The target is a SnoaL-like polyketide cyclase from bacteria.

Target sequence: MKVSALELTQLFIEEAFNKGNLSALDKIIHPNYLYRSPGNEVKGIDELKAFISAFRHGFPDLSLKIDDQVFAEDKACTSFTLTGTHMEEFMGIPATNRQVNVHGIVMSRFQDNKILEDWEVLDELSLLQQLGVVPDLS

Starting binder sequence: MSKKEKFKEVAKEAKEKEFKTADEVKAFLKEKMPDDKISEVPLGPGRSLFYIKNGDDLVPVAFVNLQ

A model of the two together, with the target as the first chain:
């Protein structure tokens, strides 16, 4: 299981996010896949591919690096760093041409040698600050 | 005009229209791109990502945040 969870996470990050090889997800993502983060829900492989594509569109040089992982029986918690240059519109934010370096944590649950669920928190405040998009709280 | 450039132009026009609902955005996209199948990721309340499949590519064409 530890080798399988490590391999699945590495394939997910390297093939889909870093290389844009979204067809690799067909072999590693469970048919009942559910992704959640604050404000976002993504159900199934097709929606996941579209969600990743939106990130890669906004940040064509997107790169995720695994910083640390903790494994349990059917779960892994992965700490990662996301880097990229904001070259195109992303989630309603016009291109800023700024580089970003932000941290995130994802908790994954595995079933049938596939990723079944992901719960993610990305440092969105830092991301928006680095992009120069500052909420007006005054 | 390439298909990618057409998608980018339609997405810009959709943003300028300031639609009130995701259904309005979807109807607009279908009108502008009648030969393409528009799909939606309903991320959350009032938040949707619209995309099309272009061969093996999934091309984002609009993001809606109607909060």
């Amino acid at each position: 299981m530890k080798v399988s969870a490590l391999e699945l996470t590495q394939l997910f990050i390297e093939e889909a996010f870093n290389k844009g090889n979204l067809s690799a997800l067909d072999k590693i993502i469970h048919p009942n896949y559910l992704y959640r983060s604050p404000g976002n829900e993504v159900k199934g492989i097709d929606e996941l591919k579209a969600f990743i594509s939106a990130f890669r569109h906004g940040f064509p040089d997107l790169s995720l690096k695994i910083d640390d992982q903790v494994f349990a029986e059917d779960k892994a918690c992965t700490s990662f760093t996301l880097t990229g240059t904001h070259m195109e519109e992303f989630m309603g934010i016009p291109a800023t041409n700024r580089q970003v370096n932000v941290h995130g944590i994802v908790m994954s649950r595995f079933q049938d040698n596939k990723i079944l669920e992901d719960w993610e928190v990305l440092d969105e405040l830092s991301l928006l600050q680095q992009l120069g998009v500052v909420p007006d709280l005054s | 005009m390439s298909k990618k450039e057409k998608f980018k132009e339609v997405a810009k026009e959709a943003k300028e229209k300031e639609f009130k609902t995701a259904d309005e955005v979807k109807a607009f996209l279908k009108e502008k791109m009648p030969d393409d199948k528009i799909s939606e990721v309903p991320l959350g309340p009032g938040r949707s990502l619209f995309y099309i499949k272009n061969g093996d590519d999934l091309v984002p064409v609009a993001f809606v945040n109607l909060q």

Every structure here, and every verdict on binding, came out of computation; nothing was tested at the bench.

The first variant carried Pro42Thr + Gly44Ala + Leu49Val. Once these changes were made, the interaction with the target was predicted to be severely undermined, so the starting design remained the best design so far. Pro42 and Gly44 sit on the binder's first strand, where they made only slight contact with the target: Pro42 with Glu41 and Glu47, Gly44 with Gly39. Leu49, on the second strand, rested against the target's Ala54. With all three changed, the model could no longer place the binder with confidence. Valine is shorter than leucine, so it may have covered Ala54 less well, though the three changes cannot be separated.

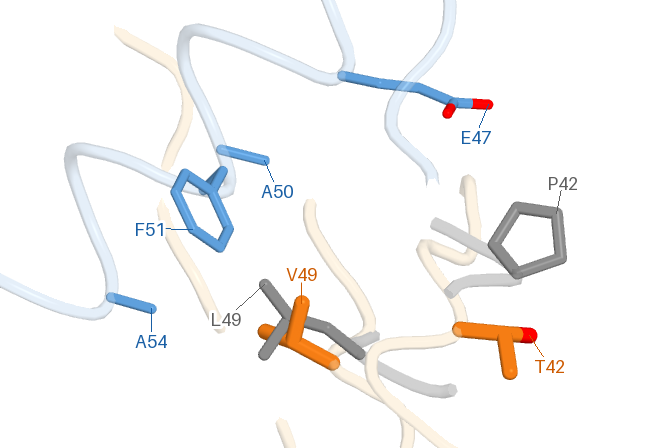
Close-up of Pro42Thr and Leu49Val with the target's Glu47, Ala50, Phe51 and Ala54; the old side chains are gray, the new ones orange and the target's residues blue. Only one of the repeated predictions is pictured each time, with dashes for its possible hydrogen bonds; some don't hold up in repeat predictions, and the text doesn't count them.

Next came Leu43Ser + Tyr51Asn + Leu58His. Together they were predicted to make binding much weaker, and the variant was dropped. In the best design so far, the binder's Leu43 (first strand) packed on the target's Asn40 and Phe51 and paired backbone to backbone with Glu41. Tyr51 (second strand) lay on Ala50, and Leu58 (third strand) covered Lys49 and Ala50. None of these contacts could be relied on afterward, because the predicted pose was uncertain. Serine and asparagine are smaller and more polar than the residues they replaced, which probably left Phe51 and Ala50 less well covered.

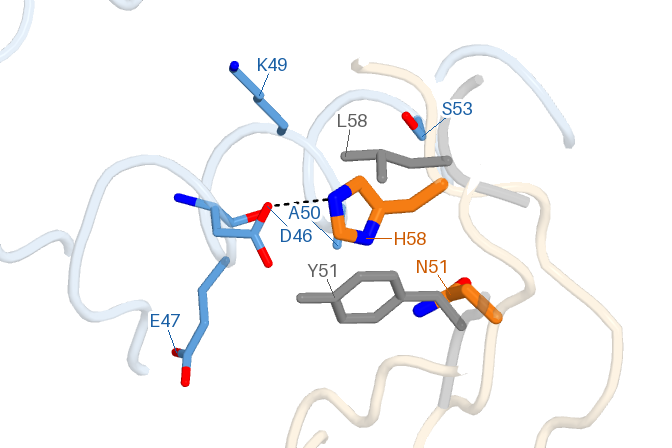
Close-up of Tyr51Asn and Leu58His with the target's Asp46, Glu47, Lys49, Ala50 and Ser53.

The following variant combined Lys8Glu + Arg47Glu + Phe63Tyr. Judged against the best design so far, its predicted hold on the target was far looser, and it was not kept. Lys8, on the binder's first helix, had formed a salt bridge with the target's Glu88. Arg47, on the second strand, used its side chain to hydrogen-bond to Asn40 and to the backbone of Gly39. Phe63, on the third strand, packed on Met91. The model gave no trustworthy placement for the replacements. A glutamate at position 8 would face Glu88 with the same negative charge, a likely source of repulsion, but the share owed to each change is unknown.

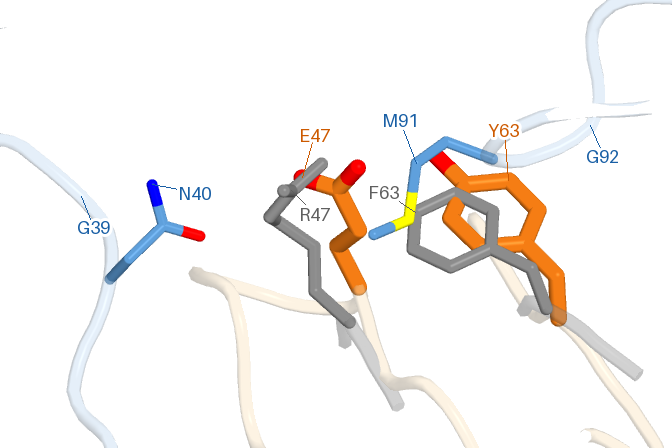
Close-up of Arg47Glu and Phe63Tyr with the target's Gly39, Asn40, Met91 and Gly92.

Then Leu43Tyr + Arg47Glu + Lys53Gln was modelled in complex with the target, and it was seemingly a much weaker binder. The best design so far was unchanged. Leu43 and Arg47 held the contacts already described, while Lys53, on the second strand, made a salt bridge with the target's Asp46. The new complex was too uncertain to show what replaced them. Glutamine is uncharged, so it could not restore the salt bridge to Asp46; that may be part of the loss.

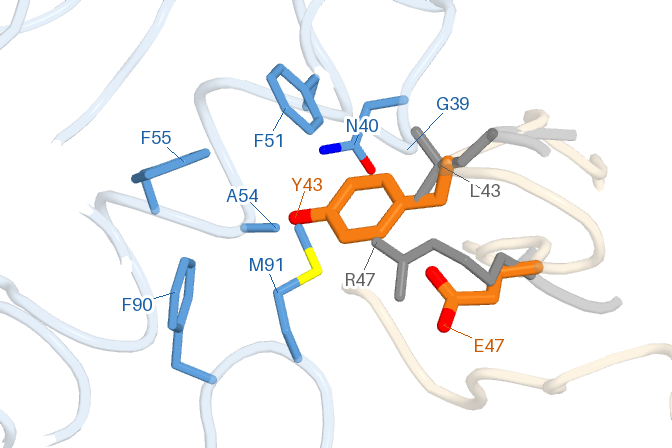
Close-up of Leu43Tyr and Arg47Glu, with the variant laid onto the earlier design's pose, and the target's Gly39, Asn40, Phe51, Ala54, Phe55, Phe90 and Met91.

Here is the call for Lys15Leu + Leu43Ala + Leu58Ile: predicted binding was sharply down, and the variant was set aside. Lys15, on the first helix, had formed a salt bridge with the target's Glu89 and a side-chain hydrogen bond to the backbone of Gly92. Leu43 packed on Asn40 and Phe51, and Leu58 on Lys49 and Ala50. Again no dependable pose emerged. Alanine is much smaller than leucine, so position 43 probably offered Phe51 less nonpolar cover. Leu58Ile is a mild swap by comparison, but its own effect was not isolated.

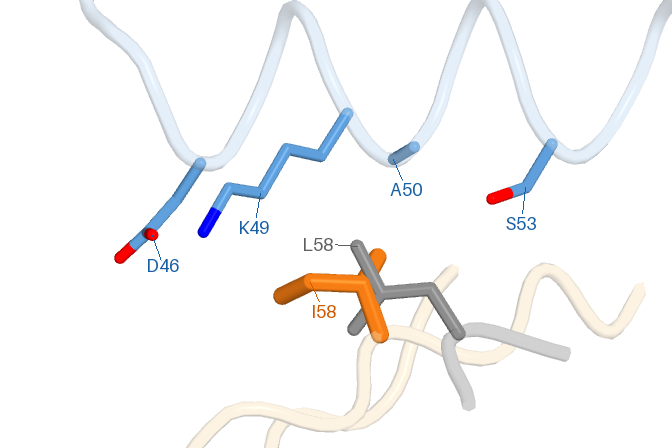
Close-up of Leu58Ile with the target's Asp46, Lys49, Ala50 and Ser53.

Another variant brought in Lys8Asn + Gly44Thr + Phe63Trp. Once these changes were made, the interaction with the target was predicted to be badly undermined, and the best design so far stood. The binder's Lys8 had been paired with Glu88, Gly44 had only grazed Gly39, and Phe63 had packed on Met91. The model lost confidence in the whole arrangement. Tryptophan is still aromatic but larger than phenylalanine, so it may have fitted poorly beside Met91. The contacts do not say which change mattered most.

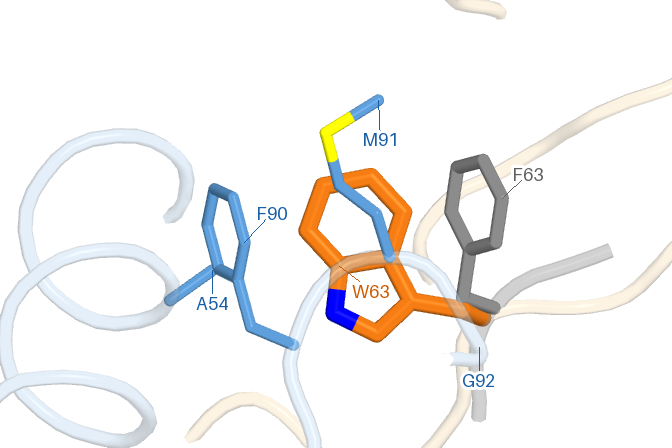
Close-up of Phe63Trp with the target's Ala54, Phe90, Met91 and Gly92.

Tyr51Trp + Pro60Glu + Phe63Ile followed. This set was predicted to make binding much weaker, and it was not carried forward. Tyr51 had lain on the target's Ala50, Pro60 (third strand) on His57, and Phe63 on Met91. Afterward, no confident contacts remained to compare. Tryptophan is bulkier than tyrosine and may have crowded the surface around Ala50, though either of the other changes could also have contributed.

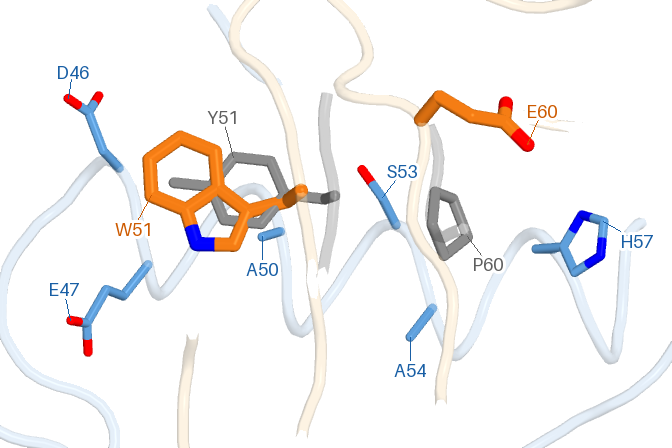
Close-up of Tyr51Trp and Pro60Glu with the target's Asp46, Glu47, Ala50, Ser53, Ala54 and His57.

The next variant had Pro42Lys + Leu43Ser + Lys53Tyr. Judged against the best design so far, its predicted hold on the target was far looser, so it too was discarded. Pro42 had touched Glu41 and Glu47 only lightly. Leu43 had covered Asn40 and Phe51, and Lys53 had paired with Asp46. The replacements had no reliable placement. Tyrosine carries no positive charge with which to answer Asp46, one plausible reason among several.

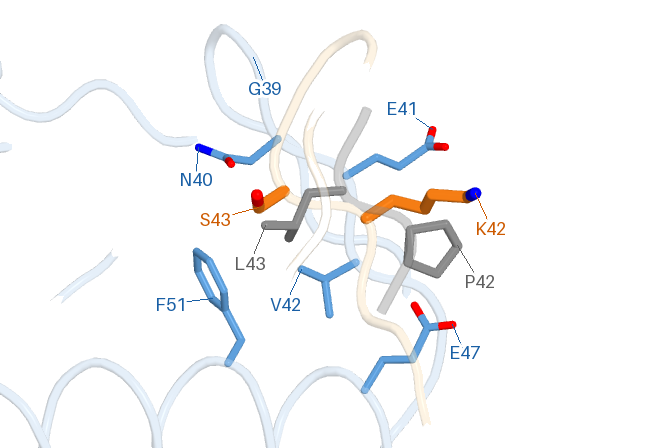
Close-up of Pro42Lys and Leu43Ser, with the variant laid onto the earlier design's pose, and the target's Gly39, Asn40, Glu41, Val42, Glu47 and Phe51.

Pro42Ala + Leu49Phe + Leu58Tyr was then modelled in complex with the target, and it was seemingly a much stronger binder. It became the best design so far. Ala42 kept only a faint contact with Glu41. Where Leu49 had packed on Ala54 alone, Phe49 reached Ala50, Phe51, Ala54 and Met91. Tyr58 kept the packing on Lys49 and Ala50, added Leu22 and Asp46, and gained a hydrogen bond to Asp46 and one from its own backbone to Ser53. The binder's unchanged Phe63 also came to pack on Gly92. The likely gain was that larger aromatic side chains covered more of the target, but the three changes were never separated.

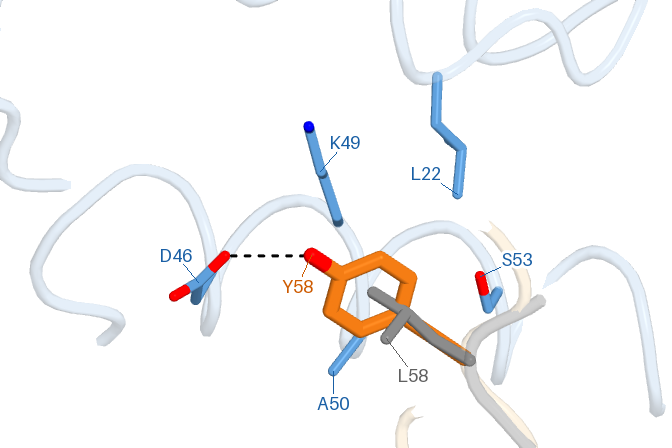
Close-up of Leu58Tyr with the target's Leu22, Asp46, Lys49, Ala50 and Ser53.

Here is the call for Lys8Arg + Lys15Gln + Asp36Glu: predicted binding was up, and the variant became the best design so far. The contacts explain this only in part. Arg8 lost the salt bridge that Lys8 had made with Glu88 and found no steady partner in its place. Lys15, which by now merely brushed Gly92, gave way to Gln15, which packed on Glu89. Position 36 lies in a loop and had no steady contact with the target before or after.

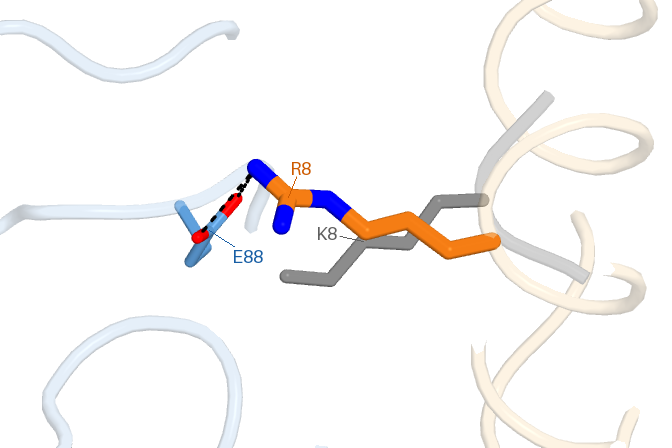
Close-up of Lys8Arg, with the old binder laid onto the new pose, and the target's Glu88.

Pro60Asn + Phe63Tyr came next. Once these changes were made, the interaction with the target was predicted to be strengthened, and this variant was carried forward. Yet the contacts did not grow. Pro60 had packed on Ala54 and His57, while Asn60 made only light contact with Ala54 and Glu89. Tyr63 kept the packing on Met91 and Gly92. Elsewhere, the binder's Leu43 no longer packed on Asn40, nor Tyr58 on Leu22. The contacts therefore leave the improvement unexplained.

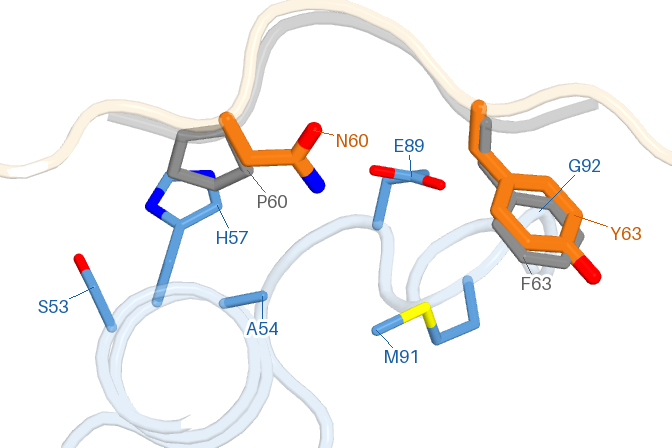
Close-up of Pro60Asn and Phe63Tyr with the target's Ser53, Ala54, His57, Glu89, Met91 and Gly92.

The variant with Arg47Gln + Tyr58Met was predicted to bind much more weakly, and the best design so far was retained. This time the pose was clear enough to compare. Gln47 only grazed Gly39 and Asn40, where Arg47 had hydrogen-bonded to both. Met58 kept the packing on Asp46, Lys49 and Ala50 and the backbone hydrogen bond to Ser53, but not the hydrogen bond to Asp46. The binder's Lys53 additionally packed on Asp46, without rescuing the result. The drop probably reflects lost polar contacts, at one position or both.

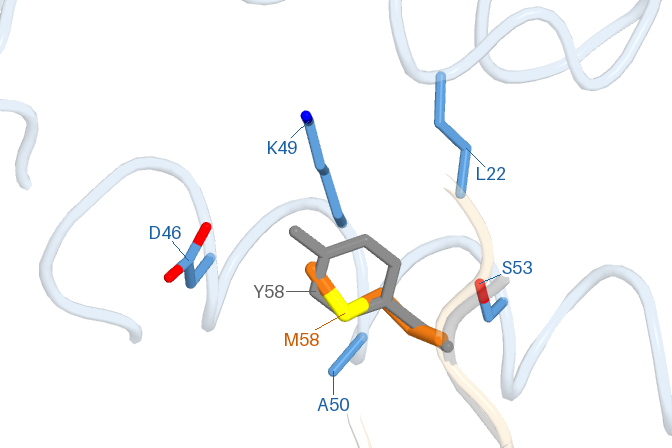
Close-up of Tyr58Met with the target's Leu22, Asp46, Lys49, Ala50 and Ser53.

Ala42Gly + Lys53Phe + Asn60Asp was tried next. Judged against the best design so far, its predicted hold on the target was far looser, and it was rejected. Ala42 had touched Glu41 lightly, Lys53 had held its salt bridge with Asp46, and Asn60 had lightly touched Ala54 and Glu89. The new pose was not dependable. Aspartate at position 60 would bring a negative charge near the target's Glu89, which may have been unfavorable, but the loss could equally lie at Lys53.

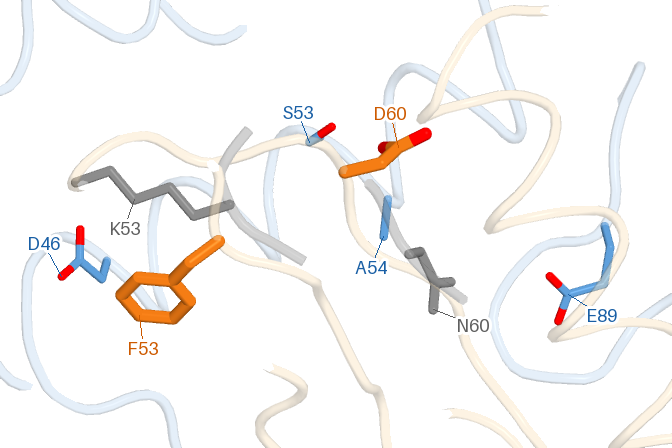
Close-up of Lys53Phe and Asn60Asp, with the variant laid onto the earlier design's pose, and the target's Asp46, Ser53, Ala54 and Glu89.

Lys53Asn + Tyr58Asn, modelled in complex with the target, was seemingly a much weaker binder, and it went no further. Both positions had engaged Asp46, Lys53 through a salt bridge and Tyr58 through a hydrogen bond, with Tyr58 also packing on Lys49 and Ala50. No confident arrangement survived. Asparagine has neither lysine's charge nor tyrosine's ring, so both kinds of contact were probably weakened.

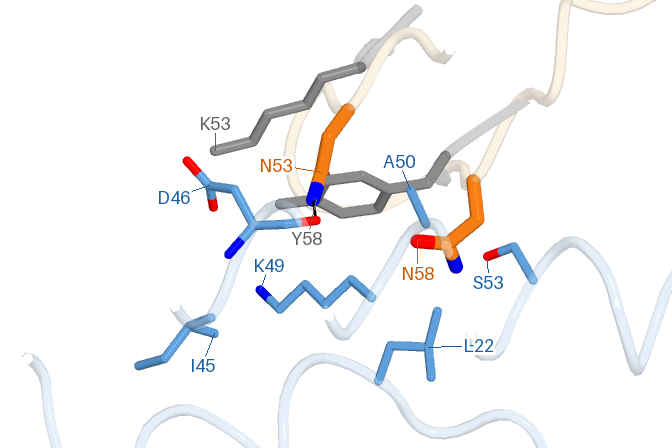
Close-up of Lys53Asn and Tyr58Asn with the target's Leu22, Ile45, Asp46, Lys49, Ala50 and Ser53.

Here is the call for Phe49Gly + Tyr58Phe: predicted binding was sharply down, and the best design so far was kept. Phe49 had packed on Ala50, Phe51 and Met91, and Tyr58 had hydrogen-bonded to Asp46. The model could not settle on a pose. Glycine has no side chain to cover those nonpolar residues, a likely cost. Phenylalanine keeps tyrosine's ring but lacks its hydroxyl; what that alone would do was not tested.

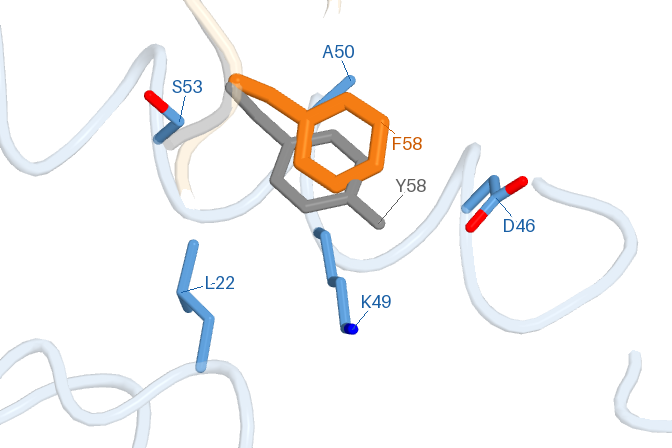
Close-up of Tyr58Phe with the target's Leu22, Asp46, Lys49, Ala50 and Ser53.

Leu43Met + Tyr51Asp + Asp56Glu came after that. Once these changes were made, the interaction with the target was predicted to be greatly undermined, and the variant was dropped. Leu43 had packed on Phe51 and paired with the backbone of Glu41, Tyr51 had covered Ala50, and Asp56, in a loop, had barely reached Leu22. The resulting pose was unreliable. Aspartate is small and charged, so it probably suited the nonpolar Ala50 poorly.

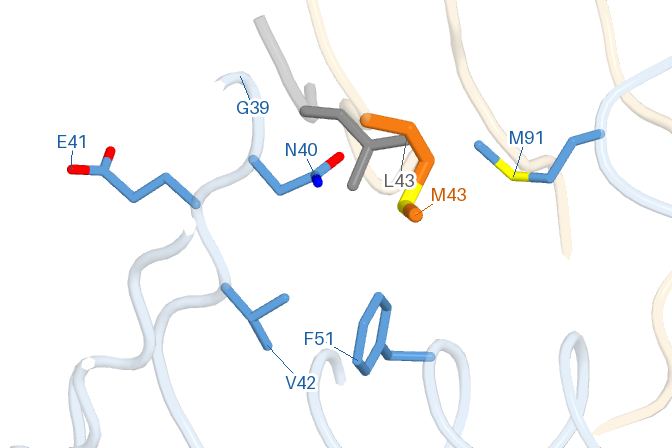
Close-up of Leu43Met with the target's Gly39, Asn40, Glu41, Val42, Phe51 and Met91.

Gln15Asn + Tyr58His was predicted to make binding much weaker, and the best design so far stayed in place. Asn15 still packed on Glu89, as Gln15 had. His58 packed on Lys49 and Ala50 but lost its packing on Asp46 and both hydrogen bonds, to Asp46 and to Ser53. The visible losses were thus at position 58, which makes it the likelier cause, though not a proven one.

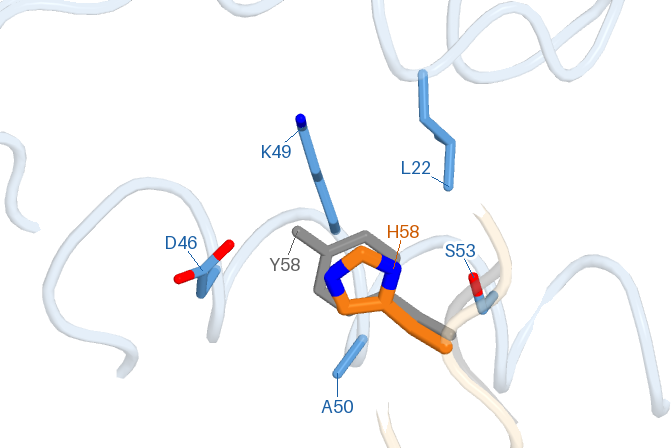
Close-up of Tyr58His with the target's Leu22, Asp46, Lys49, Ala50 and Ser53.

The overall best was the variant that introduced Pro60Asn + Phe63Tyr on top of the two earlier sets of accepted changes. It was predicted to bind far more strongly than the starting design.

Final binder sequence: MSKKEKFREVAKEAQEKEFKTADEVKAFLKEKMPDEKISEVALGPGRSFFYIKNGDDYVNVAYVNLQ

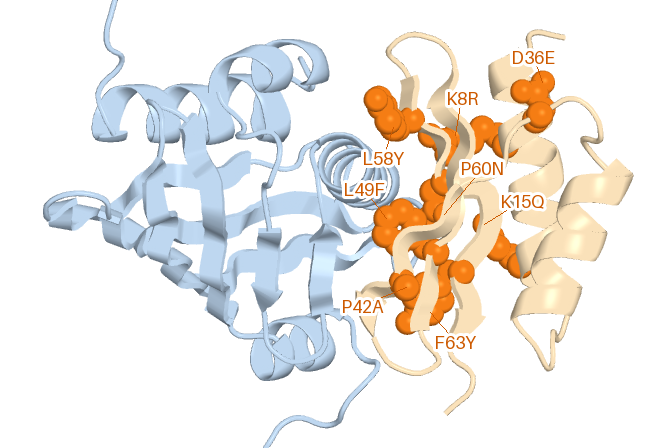
The whole final complex, with the target in pale blue, the binder in pale orange and the side chains that differ from the start as orange spheres.

For this target, the predictions favor a binder whose strands lay nonpolar and aromatic side chains over Ala50, Phe51 and Met91 while a few polar ones hold the edges. Position 58 favored tyrosine, which combines packing on Lys49 and Ala50 with a hydrogen bond to Asp46; histidine, methionine, asparagine and phenylalanine all appeared in losing variants. Position 49 favored a large aromatic, with valine and glycine both on the losing side. Leucine at 43 and tyrosine at 51 were never replaced without a loss. Nor were Arg47, which reaches Gly39 and Asn40, and Lys53, which pairs with Asp46, so a positive charge looks worth keeping at both. Position 63 accepted phenylalanine or tyrosine, whereas tryptophan and isoleucine came with losses.

On the helix, Arg8 in the final model contacts His57 and Gln15 packs on Glu89, but their individual value is unclear. The predictions advise against acidic residues at 8, 47, 51 and 60, and against small or polar replacements at 43. Because every variant changed several positions at once, these remain leanings rather than rules, and the surest next step would be to test the changes one at a time.